Side-chain replacements in a minibinder directed at a phage tail assembly chaperone

The target was a phage tail assembly chaperone from Aneurinibacillus, possibly a single domain of it.

Target sequence: MSEQNVKEVKNERETVQFSSLEELLSTDIDTTRDQVTVTLRGGNEITLPIVSVDPDVEAAIRKKCTKYLKDKAQRFPVIDDLKYNCLMIDAATDTTRTTIRWNDKKLADKVGAMIATPIEVIPKVLSLGGIVKAIERISEISGLNQNFDEMVEEVKNS

Starting binder sequence: SEDEEASENEELKRIIAYAMEMMAYLKRKIEELEDSDDDDDDDAEEKIDRYDYIYHFAHQKVFRLLFRLRANQ

The predicted pose of the binder on its target:
Amino acid sequence: MSEQNVKEVKNERETVQFSSLEELLSTDIDTTRDQVTVTLRGGNEITLPIVSVDPDVEAAIRKKCTKYLKDKAQRFPVIDDLKYNCLMIDAATDTTRTTIRWNDKKLADKVGAMIATPIEVIPKVLSLGGIVKAIERISEISGLNQNFDEMVEEVKNS
Amino acid sequence: SEDEEASENEELKRIIAYAMEMMAYLKRKIEELEDSDDDDDDDAEEKIDRYDYIYHFAHQKVFRLLFRLRANQ
């Protein structure tokens, strides 16, 4: 008797127009392109063209930025957020629309980075506010901004 | 407006505290799954990967909100 309530619930909501296979076949499903205006350390602004970051690339960056320290038989994750943000900005920089390369030697020399890598260069070019603004937009277009409340509910119900 | 920023800052502090509580909870859930002797439990590995992702997401959220909080002061 109690099982009928699971099956009939959706009839009236199905009047909403649903996506079709034809739409998927005609849509660019792999990438989203955008731009973000960010502040340099000196206060000037630039506009950086960005693309969405592939989930496998993000996962690799995330794992690279996480270390686990063993402390008194407990696992203790240490996450380097700035490193994560720099690597994500590098991965999301659309090199088809800009000549900016975060590993460029001339740029590194100009800003005094010891090594020409995104982790050393980006913090010396962009303000912290610029980095935060960039990662927020990159996360949005990459589908990484899932609703945190929904994630919490997922954990609580599992 | 200072009144609007003060109200935003209190909300930011609440969200930060909530995210930190979730991080602590996730850490314990991961430790419970890693202490299992069942080496063949593929569901445990998927759960650990998902919980690690949510932990990192919460960590990033705290980082960004702390920046916002400092900027409003």

All structures were computed models of binder and target, and every binding outcome was a prediction from them rather than a measurement.

1. p.His56Phe + p.Phe57Leu gave a probable gain in predicted affinity over the starting binder. In binder helix 2, Phe56 lay against target Arg62, Ile79 and Tyr84, as histidine had, but offered them a less polar ring. Leu57 kept contact with target Met151 and lost Phe148. A better hydrophobic match at 56 was plausible, although neither replacement was isolated. This mutant became the reference.

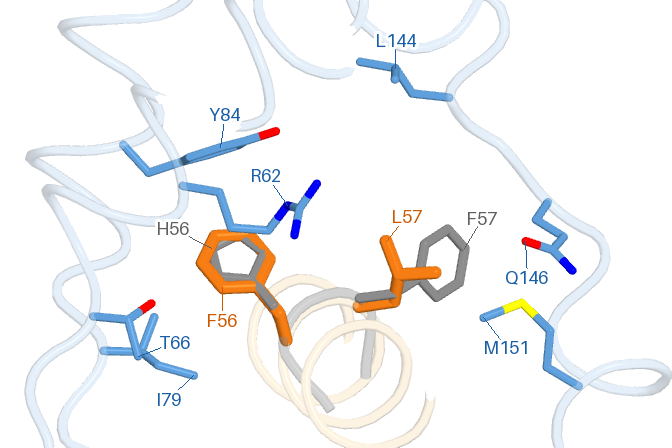
p.His56Phe + p.Phe57Leu near target Arg62, Ile79, Tyr84 and Met151, with old side chains gray, new ones orange and target residues blue. Here and below, any dashes link polar atoms that lie close in one sampled model; the text follows the consensus of the predictions, so the two can differ.

2. With p.Tyr53Phe + p.Phe56His, predicted association was disfavored relative to the reference. Without its hydroxyl, the helix 2 ring at 53 stayed beside target Arg62 but exchanged Met151 for Leu144. The restored His56 met the same neighbors as phenylalanine. The result fitted a preference for a nonpolar ring at 56, though position 53 could also have contributed. Both replacements were dropped.

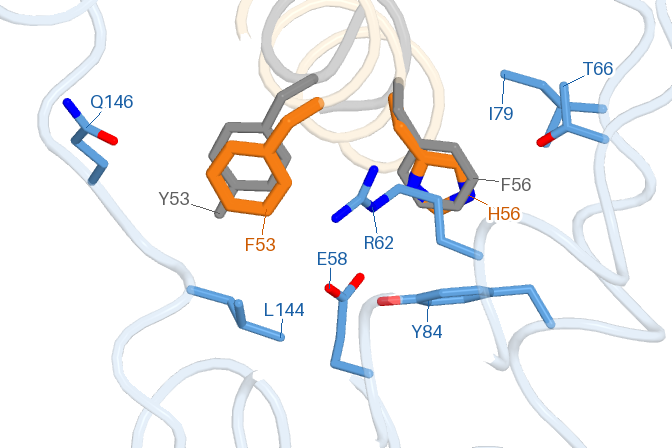
p.Tyr53Phe + p.Phe56His near target Arg62, Ile79, Tyr84 and Leu144.

3. p.Asp52Met was modeled as likely on par with the reference. In helix 2, Asp52 had formed a hydrogen bond to target Tyr68 and a salt bridge with Arg75. Methionine could sustain neither and rested against target Pro77. Nonpolar contact may have offset the polar losses, and Asp52 was retained.

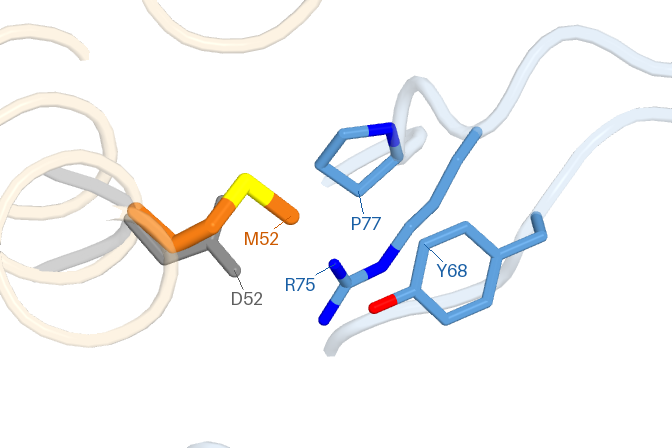
p.Asp52Met near target Tyr68, Arg75 and Pro77.

4. p.Tyr18Phe + p.Arg64Tyr brought a probable loss in predicted affinity. In helix 1, Phe18 kept target Val152 but lost Phe148. In helix 2, Arg64 had stretched across target Val132, Ile135 and Glu136; tyrosine hydrogen-bonded to Glu136 but no longer met Ile135. A rigid, neutral ring may have suited this partly acidic surface less well than a flexible cation, but the replacements were not separated. The reference stood.

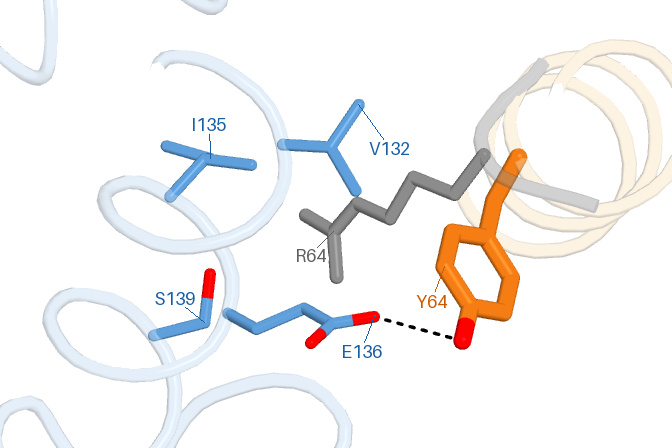
p.Arg64Tyr near target Val132, Ile135, Glu136 and Ser139.

5. For p.Glu34Gly + p.Tyr51Thr, predicted association was strongly disfavored, and the mutant was discarded. It could not be placed reliably on the target, so its contacts were unknown. Glu34 in helix 1 had paired with target Arg75, while Tyr51 in helix 2 had touched Val155 and hydrogen-bonded to Ser158. Glycine and threonine both favor helices poorly, so the fold may have suffered along with the interface.

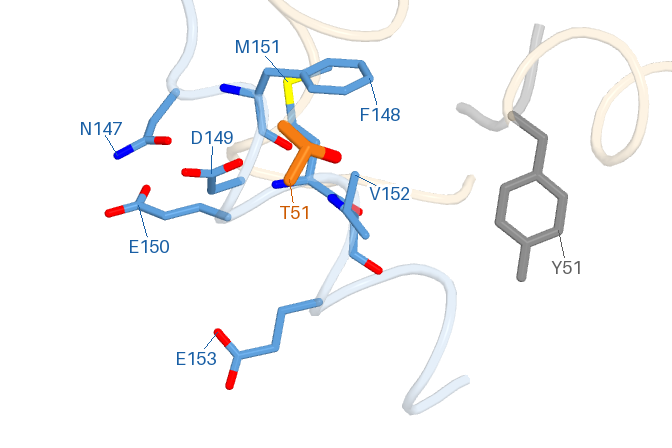
p.Tyr51Thr overlaid on the reference pose, near target Phe148, Met151 and Val152.

6. p.Tyr25Asp was predicted to bind about as well as the reference. The helix 1 tyrosine had leaned on target Val155, which the short aspartate only grazed. Binder Lys29 now reached Val155 and binder Met22 met Phe148, perhaps compensating. The ring appeared dispensable, but the replacement was not kept.

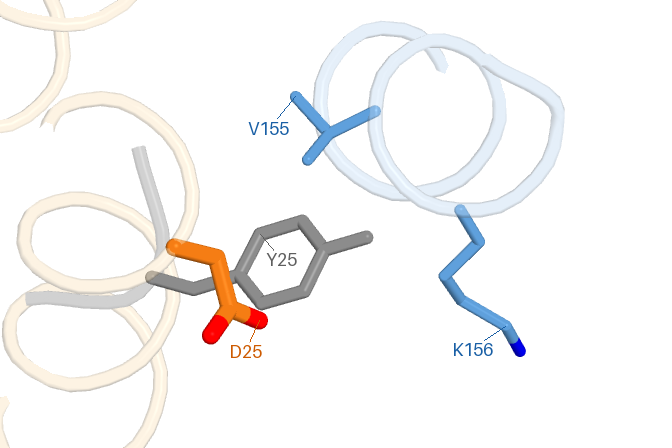
p.Tyr25Asp beside target Val155 and Lys156.

7. p.Glu31Asn produced a probable gain in predicted affinity. Like glutamate, the asparagine in helix 1 hydrogen-bonded to the backbone of target Arg75, and it also settled against Gln74. The shorter, neutral amide seemed to fit this target strand more closely. As the sole replacement it accounted for the gain, and this mutant became the reference.

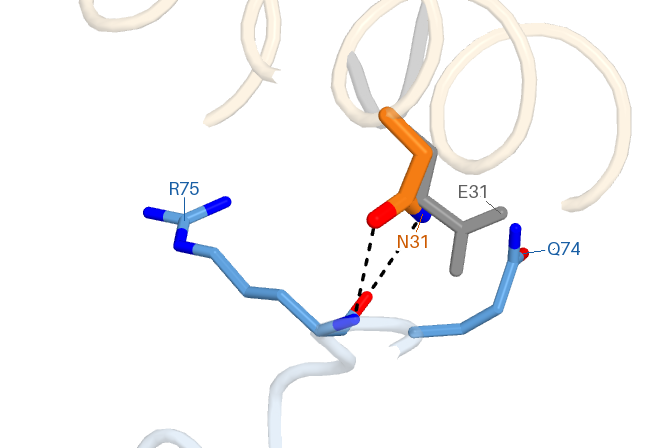
p.Glu31Asn beside target Gln74 and Arg75.

8. With p.Ile30Val + p.Asn31His, both in helix 1, predicted association matched that of the reference. Position 30 only brushed target Arg75 with either side chain. His31 retained the Gln74 contact but lost the backbone hydrogen bond, suggesting that lying against Gln74 mattered more than the bond. Neither replacement was adopted.

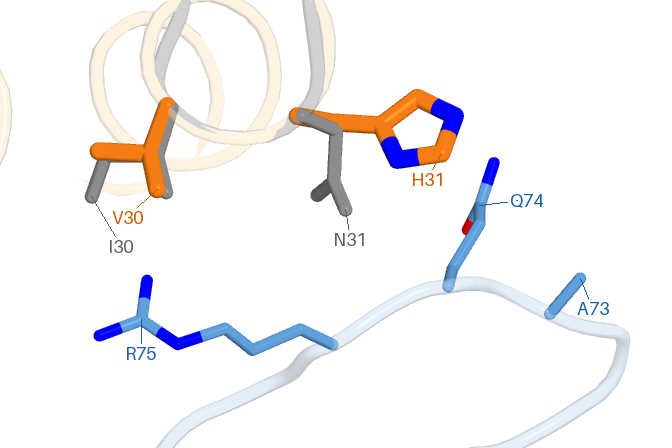
p.Ile30Val + p.Asn31His near target Ala73, Gln74 and Arg75.

9. p.Lys27Val + p.Phe67Val was modeled as likely a better binder and became the reference. In helix 1, Val27 preserved the contact with target Phe76 while removing a charge from beside that ring. In helix 2, Val67 kept target Leu128 and Val132 but withdrew from Gly129. Compact nonpolar groups may have suited both patches, although no new contact explained the gain and neither replacement was tested alone.

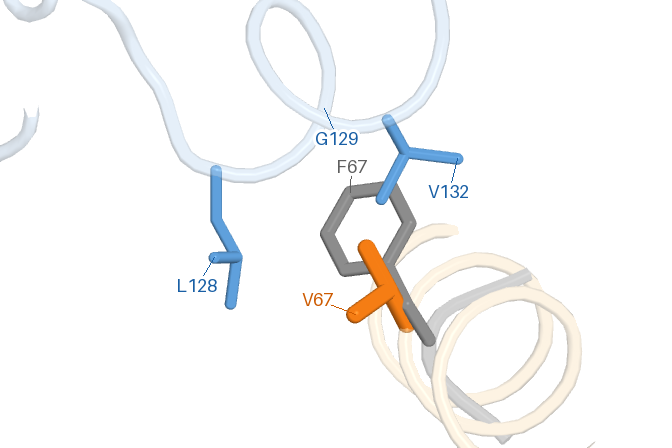
p.Phe67Val beside target Leu128, Gly129 and Val132.

10. p.Asp52Gln + p.Arg64Lys, both in helix 2, probably made no real difference to predicted affinity and was set aside. Gln52 kept the hydrogen bond to target Tyr68 without the Arg75 salt bridge, again suggesting that an acid was optional. Lys64 stayed against target Val132 and Glu136 but lost Ile135 and a hydrogen bond to Ser139. Since tyrosine had also lacked Ile135, charge or flexibility may have mattered more than that contact.

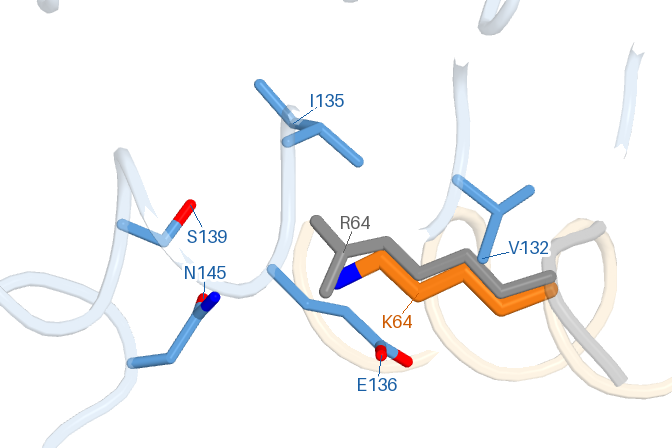
p.Arg64Lys near target Val132, Ile135, Glu136 and Ser139.

11. For p.Tyr25Lys + p.Ala71Glu, predicted association was level with the reference. Lys25 in helix 1 traded nonpolar contact with target Val155 for hydrogen bonds to the backbone of Val155 and Lys156. In helix 2, where alanine had made no lasting contact, Glu71 bonded to the backbone of target Gly129. Such peripheral bonds compete with water, which may explain the lack of benefit. The reference was unchanged.

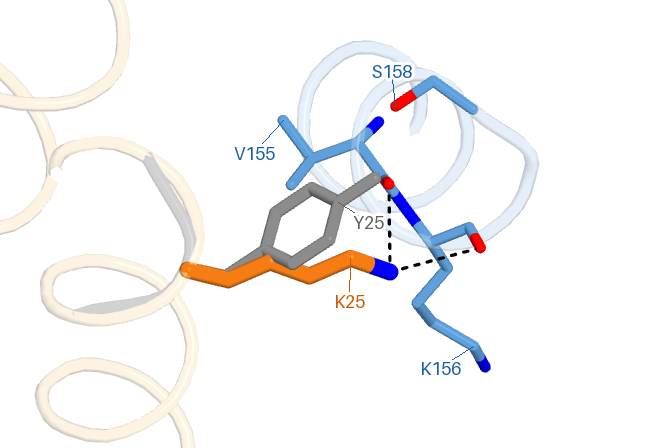
p.Tyr25Lys near target Val155, Lys156 and Ser158.

12. p.Asp52Gln + p.Phe63Trp, both in helix 2, was likely equivalent to the reference in predicted binding. Gln52 again kept target Tyr68 and gave up Arg75. Phe63 had touched only target Asp81, whereas the larger indole also reached Leu82, Leu128 and Val132. Binder Arg64 meanwhile gained a salt bridge with target Glu136 and lost Ile135. The wider coverage brought no net benefit, and the pair was not retained.

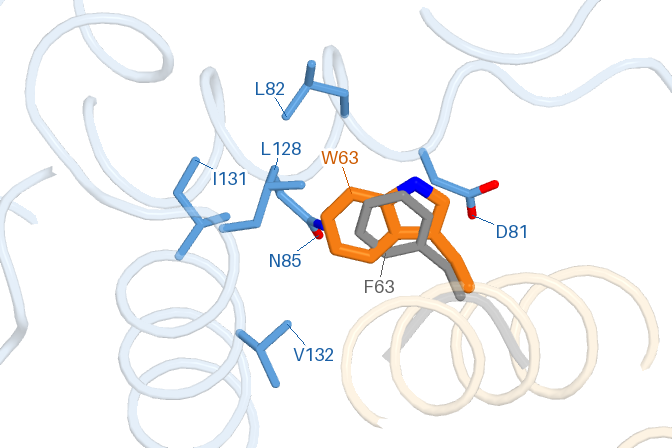
p.Phe63Trp near target Asp81, Leu82, Leu128 and Val132.

13. p.Tyr25Phe + p.Tyr51Phe probably left predicted affinity unchanged. Phe25 in helix 1 preserved the contact with target Val155, and Phe51 in helix 2 rested against Ser158, which tyrosine had only skimmed in this reference. Neither hydroxyl appeared necessary when the rings remained. The tyrosines were kept.

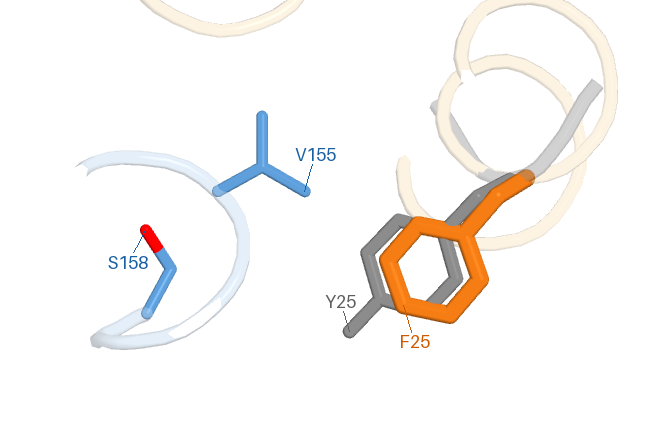
p.Tyr25Phe near target Val155 and Ser158.

14. With p.Glu34Asp + p.Arg68His, predicted association was comparable to the reference. The shorter Asp34 in helix 1 lost the salt bridge with target Arg75. In helix 2, His68 replaced a salt bridge to target Glu136 with a hydrogen bond and added contact with Val132. Neither ion pair seemed essential, perhaps because solvent weakened them. The mutant was not carried forward.

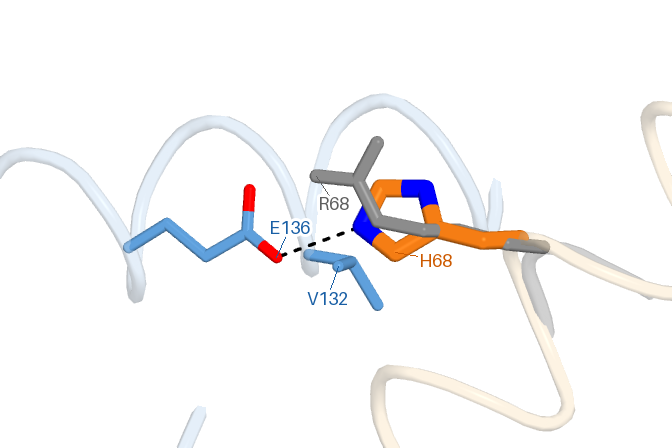
p.Arg68His beside target Val132 and Glu136.

15. p.Tyr51Ser + p.Phe56Leu, both in helix 2, was predicted to be a far poorer binder and was discarded. No dependable model of the complex emerged. Leucine removed the ring that had faced target Arg62, Ile79 and Tyr84. Tyr51 had scarcely reached target Ser158, yet this mutant and mutant 5 both put a small polar residue there. The ring at 51 may therefore have supported the binder's own structure, though each mutant carried another replacement.

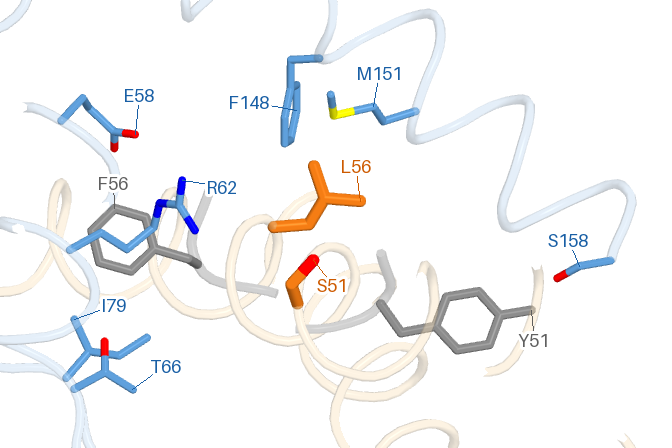
p.Tyr51Ser + p.Phe56Leu overlaid on the reference pose, near target Arg62, Ile79, Met151 and Ser158.

16. p.Ala19Leu probably had no real effect on predicted affinity. In helix 1 of the reference, alanine made no persistent target contact, whereas leucine reached target Phe148. Binder Met22 and Leu57 already covered that ring, so further nonpolar bulk may have been redundant. Ala19 remained.

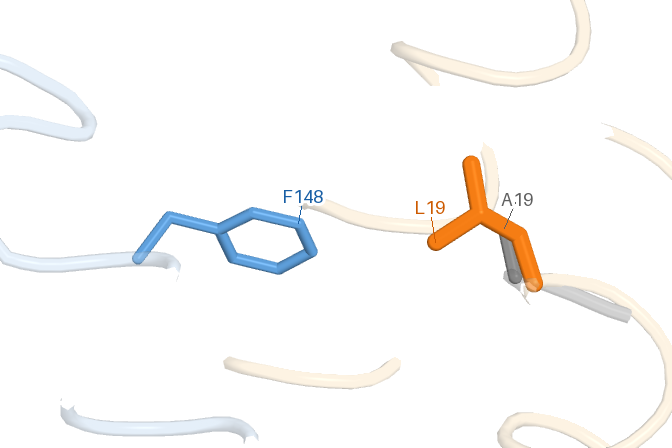
p.Ala19Leu beside target Phe148.

17. For p.Arg50Lys + p.Tyr55Thr, both in helix 2, predicted association was on par with the reference. Lys50 preserved the salt bridge with target Glu154 but lost Met151. The small Thr55 made only glancing contact with target Pro77 and Ile79, which tyrosine had covered. The contacts did not explain why this loss was tolerated. Neither replacement was kept.

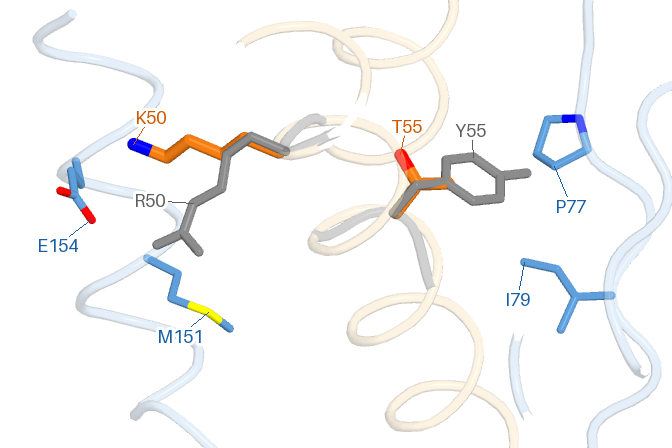
p.Arg50Lys + p.Tyr55Thr near target Pro77, Ile79, Met151 and Glu154.

The best design was mutant 9, carrying p.Lys27Val + p.Glu31Asn + p.His56Phe + p.Phe57Leu + p.Phe67Val. It was predicted to bind far better than the starting binder, and its interface was modeled with confidence.

Final binder sequence: SEDEEASENEELKRIIAYAMEMMAYLVRKINELEDSDDDDDDDAEEKIDRYDYIYFLAHQKVFRLLVRLRANQ

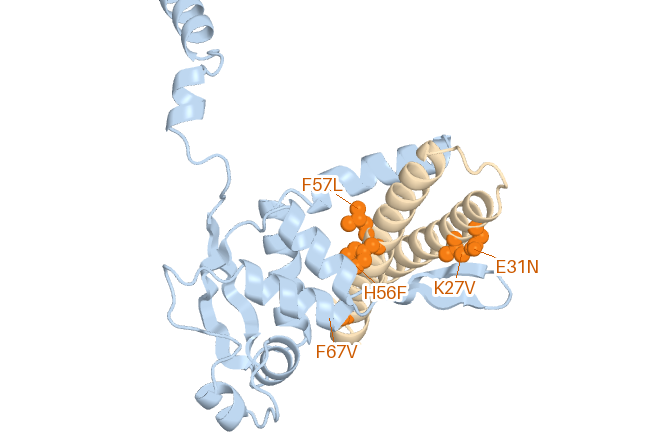
The whole final complex, with the target pale blue, the binder pale orange and side chains differing from the start as orange spheres.

The predictions favored a largely nonpolar interface built on binder helix 2, with Phe56 against target Arg62, Ile79 and Tyr84, Leu57 against Phe148, and Val67 against Leu128 and Val132. In helix 1 they favored Val27 beside target Phe76 and a neutral polar residue at 31 beside Gln74. Only Asn31 earned its place alone, the others having arrived in pairs. Binder Met22, Leu26 and Ile54 covered the target's C-terminal helix, and His59 and Gln60 hydrogen-bonded to target Asp81, but these were never varied.

The predictions also favored keeping aromatic rings at binder positions 51 and 56 and a long cation at 64, while tolerating varied chemistry at 25 and 52. Extra peripheral hydrogen bonds and added bulk at 19 or 63 brought no predicted gain. The replacements to avoid, each implicated only as part of a pair, were small polar residues at 51, leucine or histidine at 56, glycine at 34, tyrosine at 64, and phenylalanine at 18 or 53.